Editing a minibinder against damage-inducible protein DinB

Target, DinB: MGQVEAFMQEWLRHRRVLEELLQPIKTEHMDFKPWDNAMTLSELTLHVAYWSKAFVTLVKTGVNDFAKLVAEEPRASVYQTMDEIRQTVSQWTEETKQAFSTLRPEDLEVVNVSQHPNFRGPRKLFLQMMRDHEIHHKGQLFIYARMVGVKEVPFFIRL

Starting binder: MSERDERAIKLAARLLLPLFNGDMTDENQDRARRYIAKAAGISREDADAIFDEMKQRFSRLFQ

Predicted structure:
């Protein structure tokens, strides 16, 4: 199993848990936030799913696309129901897998030239950011789920 | 969304990236907001709203 495919499989063990966590969440919970300036549940869900795909895309396209990807992040207000959110996450999961399938090992070693120090270095840093960011926000979503009344949450990673 | 709004969104995102590396002064933000309004052909009020929305998106990634 190649380096890219192994990374994708490790990420999927977290994404599948995220998808499972979303199942009991109801439309009435979409606007829940734990404090005034926090992301809402729908915003956080879309944010993590979008940026996992976006970080994989950046491995192929490079840091110069970063601003474009920020501009293209969809607003949560586009979605009316949790079924639409779950469907979008599922669709982006498949698109993220397809993005992984286009990567070659040499893409990981291309060096970003950037004014921003966090993006200098080999493009594999975007995959490291992708997984860390997914895990980070999935952990937050576990808390959101409990706060809206979900009683049973999945194990933190899919075995 | 209008084409002018779409242009302003893209412009704001491009201008904000370098500011998040330590240049987020009031002066630099005001300059960026004025430039967005003029270059995209929108009111200062609309430019401010778009700038603030994009600033929040960057904050979610860098914090």
């Amino acid at each position: 199993m190649g380096q890219v495919e192994a990374f994708m499989q490790e990420w999927l063990r977290h994404r599948r848990v995220l998808e499972e966590l979303l199942q009991p969440i109801k439309t009435e919970h979409m606007d829940f936030k734990p404090w005034d300036n926090a992301m809402t549940l729908s915003e956080l869900t879309l944010h993590v799913a979008y940026w996992s795909k976006a970080f994989v895309t950046l491995v192929k396209t490079g840091v110069n696309d970063f601003a474009k990807l920020v501009a293209e992040e969809p607003r949560a207000s586009v979605y009316q129901t949790m079924d639409e959110i779950r469907q979008t996450v599922s669709q982006w999961t498949e698109e993220t897998k397809q993005a992984f399938s286009t990567l070659r090992p040499e893409d990981l070693e291309v060096v970003n030239v950037s004014q921003h120090p966090n993006f200098r270095g080999p493009r594999k840093l975007f995959l490291q950011m992708m997984r860390d960011h997914e895990i980070h926000h999935k952990g937050q979503l576990f808390i959101y789920a409990r706060m809206v009344g979900v009683k049973e949450v999945p194990f933190f990673i899919r075995l | 969304m209008s084409e002018r709004d779409e242009r302003a969104i893209k412009l704001a995102a491009r201008l904000l990236l370098p500011l998040f590396n330590g240049d987020m002064t009031d002066e630099n933000q005001d300059r960026a907001r004025r430039y967005i309004a003029k270059a995209a052909g929108i009111s200062r009020e609309d430019a401010d709203a778009i700038f603030d929305e994009m600033k929040q998106r960057f904050s979610r990634l860098f914090q």

All structures and binding outcomes here are computer predictions, not laboratory measurements.

1. The starting binder is the first baseline. Its P18, in helix 1, only grazes target Q115. What follows from editing P to Y at position 18? Result: Computed binding goes down. Y18 still only grazes Q115, and binder F62 loses contact with target H116. The larger ring seems to add nothing locally while disturbing the fit elsewhere.

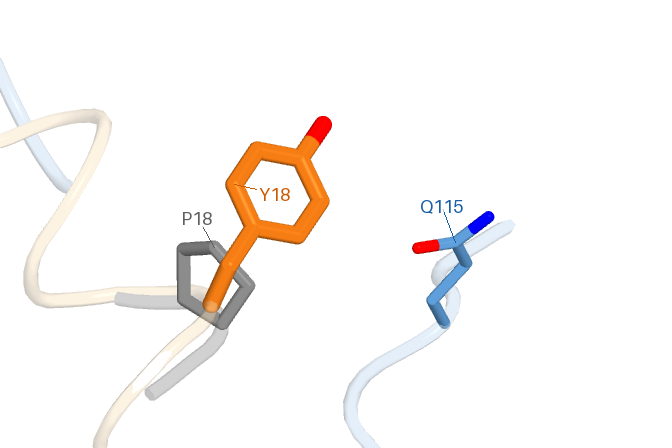
P to Y at position 18 beside target Q115, with the old side chain in gray, the new one in orange and the target residue in blue. In every panel, a dashed line is a polar contact in that particular model; the text follows the consensus of the predictions, so the two can differ.

2. Binder R57, in helix 3, hydrogen-bonds to the backbone of target V70, A71 and E73 and rests against V70 and E73, but lies near the target's similarly charged R75. How does R to Q at position 57 fare? Result: It comes out far behind in the prediction, with no reliable binding pose. Glutamine removes the like charge but is probably too short to reproduce arginine's backbone bonds.

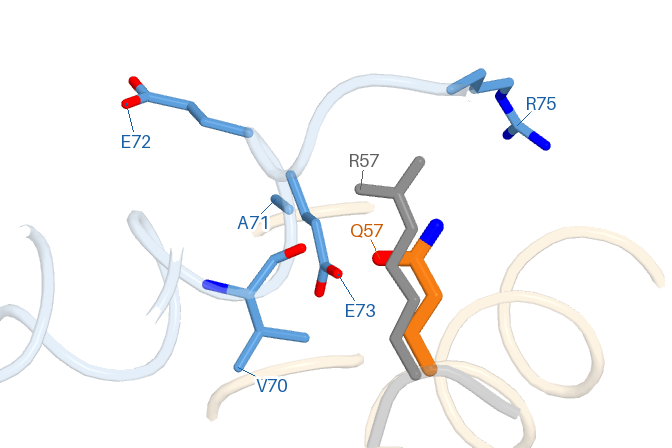
R to Q at position 57, with target V70 through E73 and R75.

3. In helix 3, binder F62 lies against the target's loop residues H116 and F119. What is the effect of F to I at position 62? Result: The edit is predicted to be deleterious. I62 keeps no lasting contact with the target. Isoleucine is hydrophobic too, but it is shorter and branches next to the backbone, a shape that may not reach this loop.

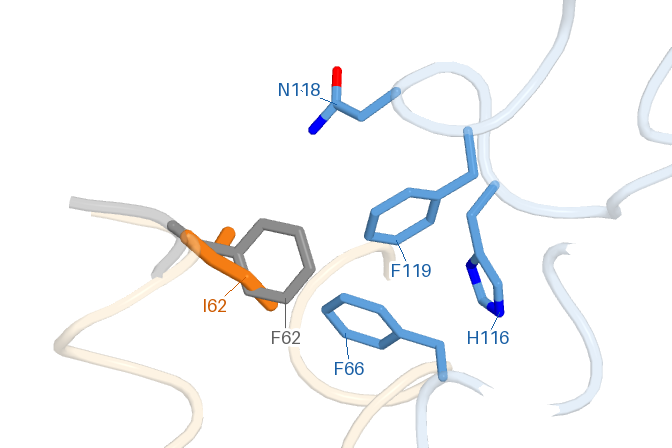
F to I at position 62, with target F66, H116 and F119.

4. Binder R57 combines side-chain packing with hydrogen bonds to the target backbone. What happens with R to M at position 57? Result: Computed binding goes down sharply, and the binder cannot be placed with confidence. Methionine is long and flexible but its side chain donates no hydrogen bonds, which suggests that packing alone is insufficient here.

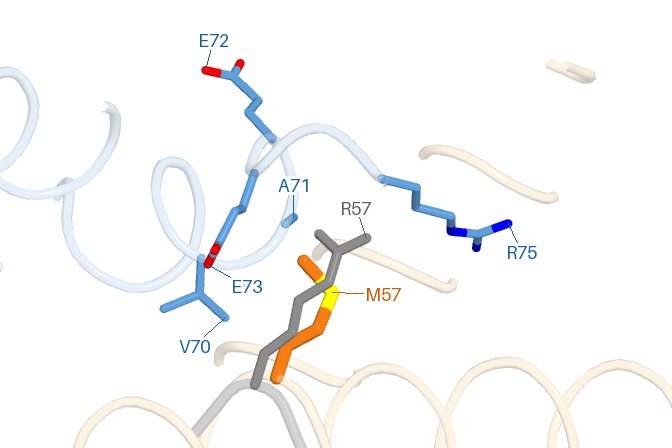
R to M at position 57, shown with target V70, A71, E73 and R75.

5. Binder M54, in helix 3, makes only glancing contact with target A71. How does M to Y at position 54 compare with the baseline? Result: This design comes out far behind in the prediction. Y54 settles against target V70 and A71, and binder L17 reaches target F119. However, binder R57 stops packing against target E73, and binder F62 loses F119. The rigid ring may make its contacts at the expense of more valuable ones.

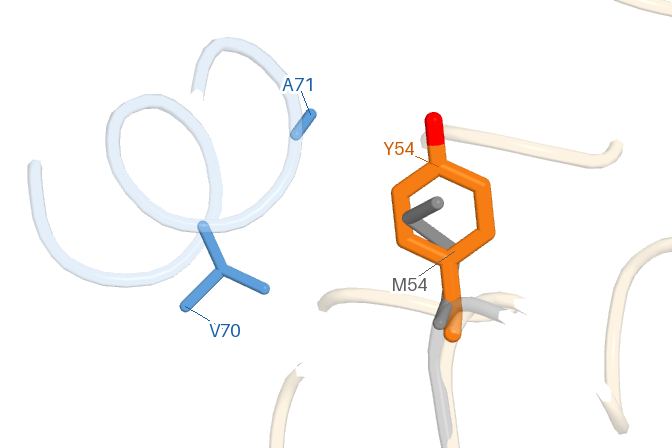
M to Y at position 54, next to target V70 and A71.

6. From helix 1, binder K10 just brushes target A71. What does K to V at position 10 do? Result: Computed binding goes down. V10 brushes A71 just as lightly, and binder L17 gains contact with target F119, so the contacts do not explain the loss. Valine's weaker tendency to form helices is one possible cause.

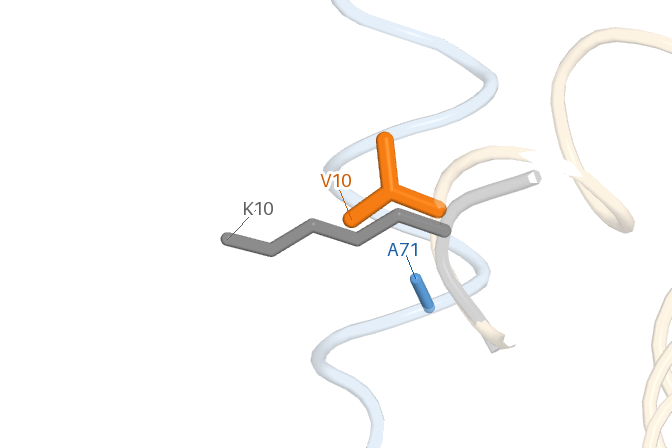
K to V at position 10, with target A71.

7. Binder I9, in helix 1, sits against target A71. Which way does I to R at position 9 move the prediction? Result: The edit is predicted to be deleterious. R9 gives up the A71 contact and brings a positive charge near target R75, although binder M54 now meets A71. Lost nonpolar packing at position 9 and charge repulsion probably both contribute.

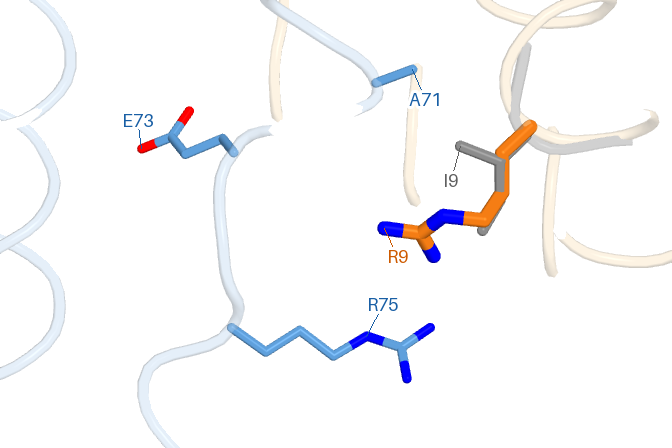
I to R at position 9, with target A71, E73 and R75.

8. In helix 3, binder L61 nestles among the rings of target H47, W51 and F66. What comes of L to K at position 61? Result: Computed binding goes down steeply, and no dependable pose emerges. Burying lysine's charge in this largely nonpolar pocket would mean stripping away its water, probably with little compensation.

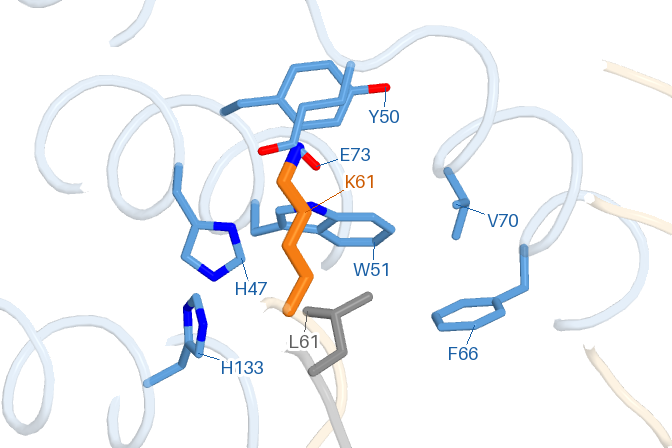
L to K at position 61, overlaid on the baseline pose, with target residues including H47, W51 and F66.

9. The long side chain of binder R57 reaches the backbone of target V70, A71 and E73. How does the design with R to S at position 57 do? Result: It comes out far behind in the prediction, with its placement on the target uncertain. Serine can form hydrogen bonds, but it is presumably much too short to span this gap.

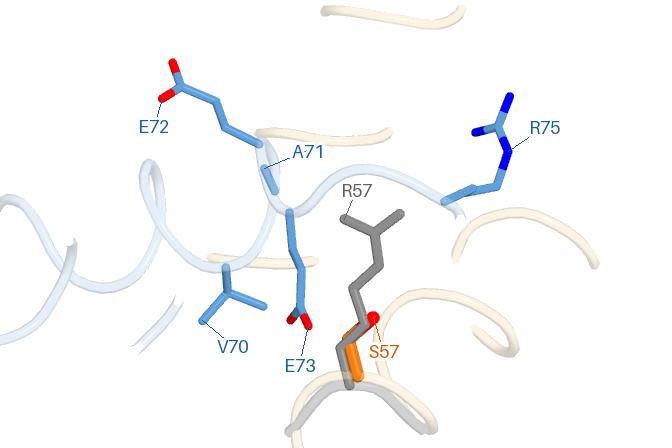
R to S at position 57, alongside target V70 through E73 and R75.

10. The ring of binder F62 contacts target H116 and F119. What follows from F to L at position 62? Result: Computed binding goes up, and this design becomes the baseline. L62 keeps both partners and adds target F66, while binder F58 gains target A67. Leucine branches farther from the backbone than isoleucine does and suits helices better, so shape appears to matter here beyond simple hydrophobicity.

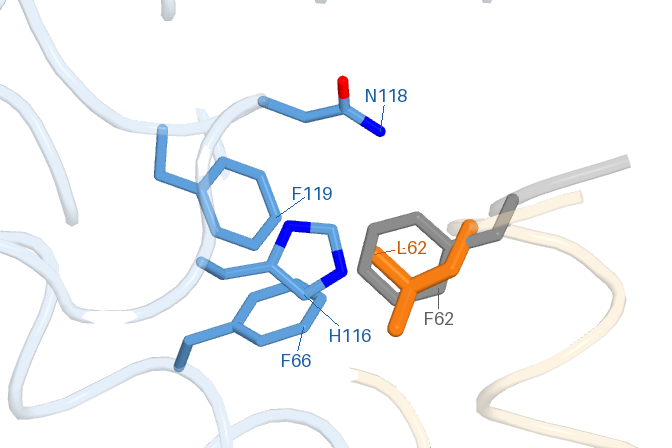
F to L at position 62, with target F66, H116 and F119.

11. Binder D5, early in helix 1, has no persistent contact with the target. What is the effect of D to E at position 5? Result: The edit is predicted to be beneficial and joins L62 in the baseline. E5 forms a salt bridge with target R75. The charge is unchanged, so glutamate's extra methylene group probably supplies the reach that aspartate lacks.

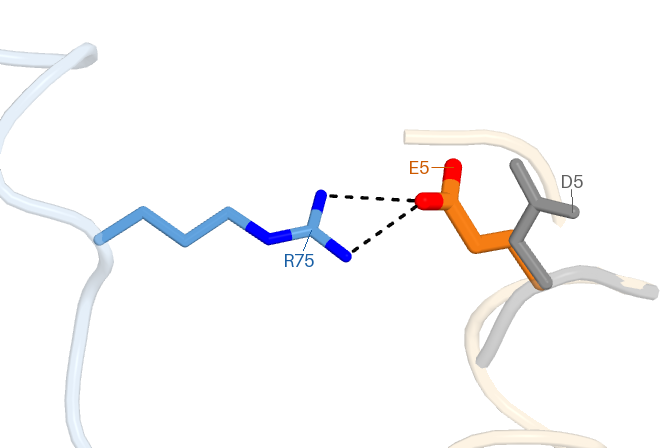
D to E at position 5, with target R75.

12. Binder L17, in helix 1, leans on target F66. How does L to W at position 17 fare? Result: It comes out ahead in the prediction, and the baseline now carries E5, W17 and L62. W17 retains F66 and extends to target A67, H116 and F119, while binder loop residue N21 gains a hydrogen bond to the backbone of target Q115. The broad indole ring seems to fill the space between the target's helix and its loop.

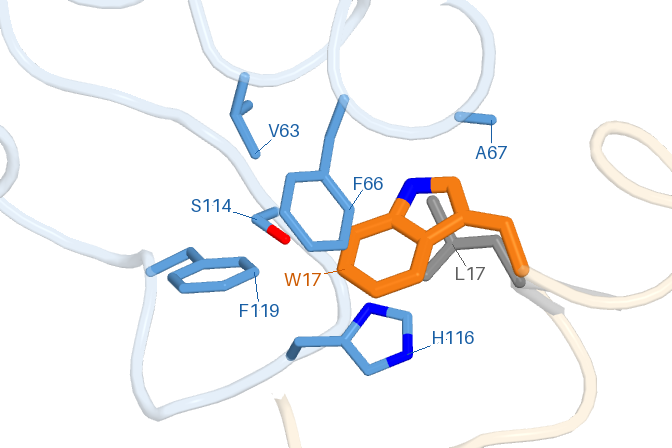
L to W at position 17, with target residues including F66, A67, H116 and F119.

13. In this baseline, binder I9 still rests on target A71. What happens with I to Y at position 9? Result: Computed binding goes down markedly. Y9 hydrogen-bonds to target R75 instead of packing against A71, and binder E5 loses its salt bridge to R75. Binder M54 gains target V70 and A71, apparently too little to compensate. Tyrosine may both fit poorly and draw R75 away from a better partner.

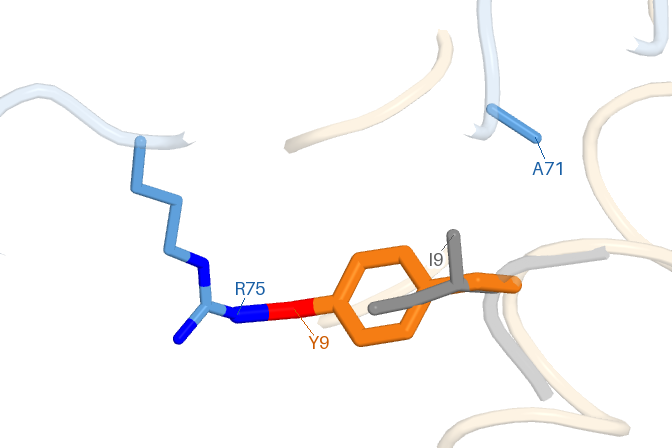
I to Y at position 9, with target A71 and R75.

14. Binder R57 continues to hydrogen-bond to the target backbone where a helix gives way to a loop. What does R to H at position 57 do? Result: The edit is predicted to be strongly deleterious, leaving no trustworthy pose. Histidine can donate hydrogen bonds, but its compact ring probably cannot match the reach of arginine's guanidinium group.

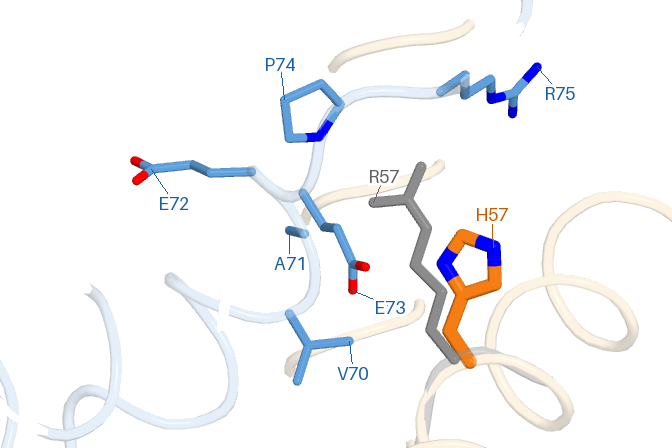
R to H at position 57, with target V70 through R75.

15. Besides its hydrogen bonds, binder R57 lies along target V70 and E73. How does R to I at position 57 compare with the baseline? Result: It comes out far behind in the prediction, and the bound arrangement is unresolved. A short, nonpolar side chain offers nothing to backbone carbonyl oxygens, which likely accounts for the drop.

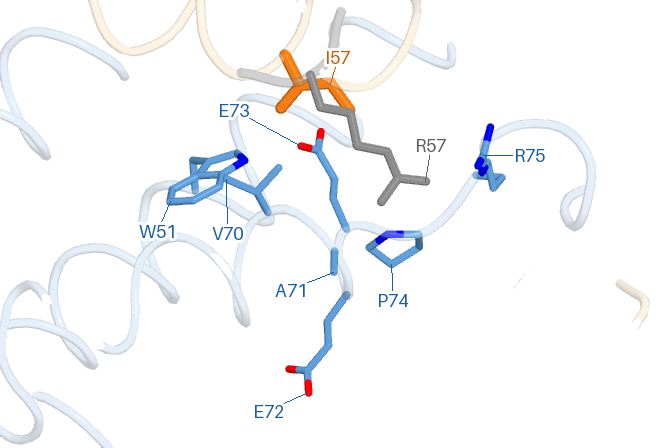
R to I at position 57, with target W51 and V70 through R75.

16. Binder L61 occupies the pocket lined by target H47, W51 and F66. What comes of L to F at position 61? Result: The edit is predicted to be roughly neutral, and the baseline keeps leucine. F61 retains those neighbours and adds target F55 and H133, and binder W17 gains target V63. Meanwhile, binder A13 loses target A67, binder R57 its hydrogen bond to target A71, and binder R60 its salt bridge with target E43. The gains and losses appear to cancel.

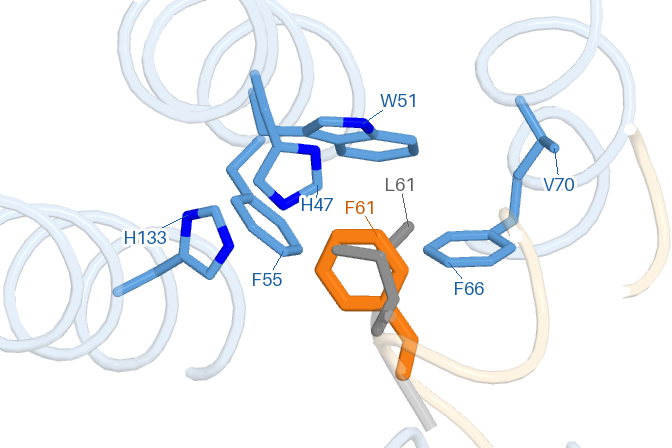
L to F at position 61, with target H47, W51, F55, F66 and H133.

17. Binder A13, in helix 1, fits against target A67 and A71. Which way does A to E at position 13 move the prediction? Result: Computed binding goes down by a wide margin. The binder shifts, placing E13 against target F66 and A67, and binder I9, R14 and M54 pick up target A67, Q115 and V70, respectively. Binder E5 loses its salt bridge, W17 its contact with target A67, and N21 its hydrogen bond. There is probably too little room for a larger, charged side chain on this nonpolar surface.

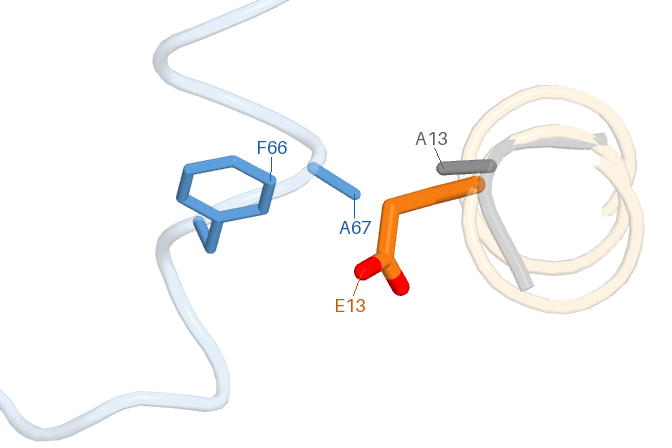
A to E at position 13, with target F66 and A67 and the baseline binder overlaid on the edited design's pose.

18. In the current baseline, binder L62 touches target F66 and F119. What is the effect of L to N at position 62? Result: The design comes out behind in the prediction. N62 has no consistent target contact, binder N21 loses its bond to target Q115, and binder F58 loses target A67. Binder W17 and F20 gain target V63 and F119, respectively, and binder Q63 gains a backbone hydrogen bond with target H136. Although close to leucine in size, asparagine is probably too polar for this aromatic patch.

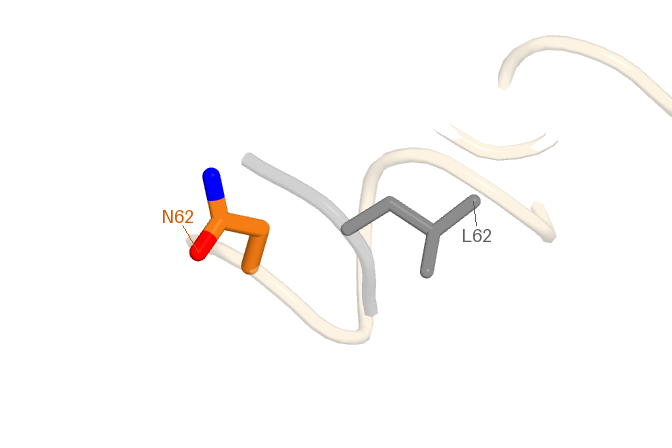
L to N at position 62, with the baseline binder overlaid on the edited design's pose and no target residue near enough to draw.

19. Binder F58, in helix 3, covers target F66, A67 and V70. How does F to Q at position 58 fare? Result: The edit is predicted to be strongly deleterious. Q58 keeps only V70, and binder W17 trades target A67 for V63. A narrow, polar side chain presumably cannot replace the ring's coverage of this hydrophobic surface.

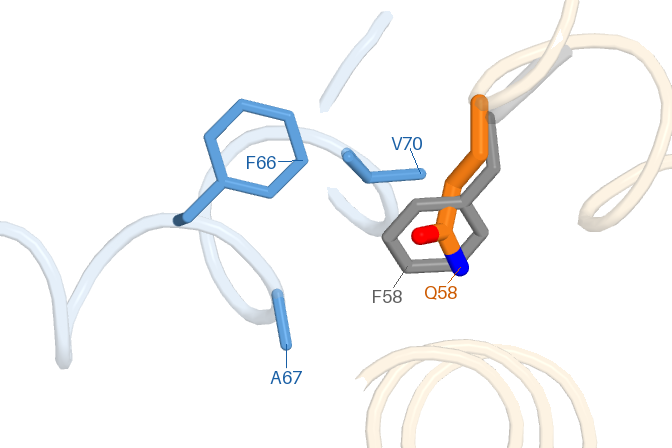
F to Q at position 58, with target F66, A67 and V70.

The best design overall is design 12, which comes out far ahead of the starting binder in the prediction. It combines D to E at position 5, L to W at position 17 and F to L at position 62, and its interface is modelled with confidence.

Final binder: MSEREERAIKLAARLLWPLFNGDMTDENQDRARRYIAKAAGISREDADAIFDEMKQRFSRLLQ

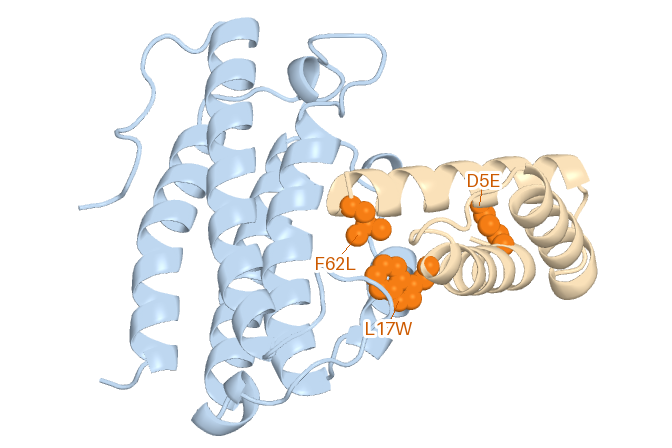
The whole final complex, with DinB in pale blue, the binder in pale orange and the side chains that differ from the start as orange spheres.

Against DinB, the predictions favor a binder with arginine at position 57, hydrogen-bonded to the backbone of target V70, A71 and E73. Despite the like charge of target R75 nearby, every replacement tried sharply lowers computed binding. R75 itself pairs with binder E53 and with position 5, where glutamate is preferred to the shorter aspartate.

The predictions also favor well-fitted hydrophobic side chains around target F66. On the binder, these are phenylalanine at position 58, leucine or phenylalanine at 61, leucine at 62, and tryptophan at 17 to reach the target loop bearing H116 and F119. Facing target A71, the preferred binder residues among those tried are isoleucine at 9 and the small alanine at 13.

The predictions argue against polar or charged residues at these nonpolar binder positions, as well as isoleucine at 62, valine at 10 and tyrosine at 9, 18 or 54. Added contacts seem to help most when they leave the existing interface intact.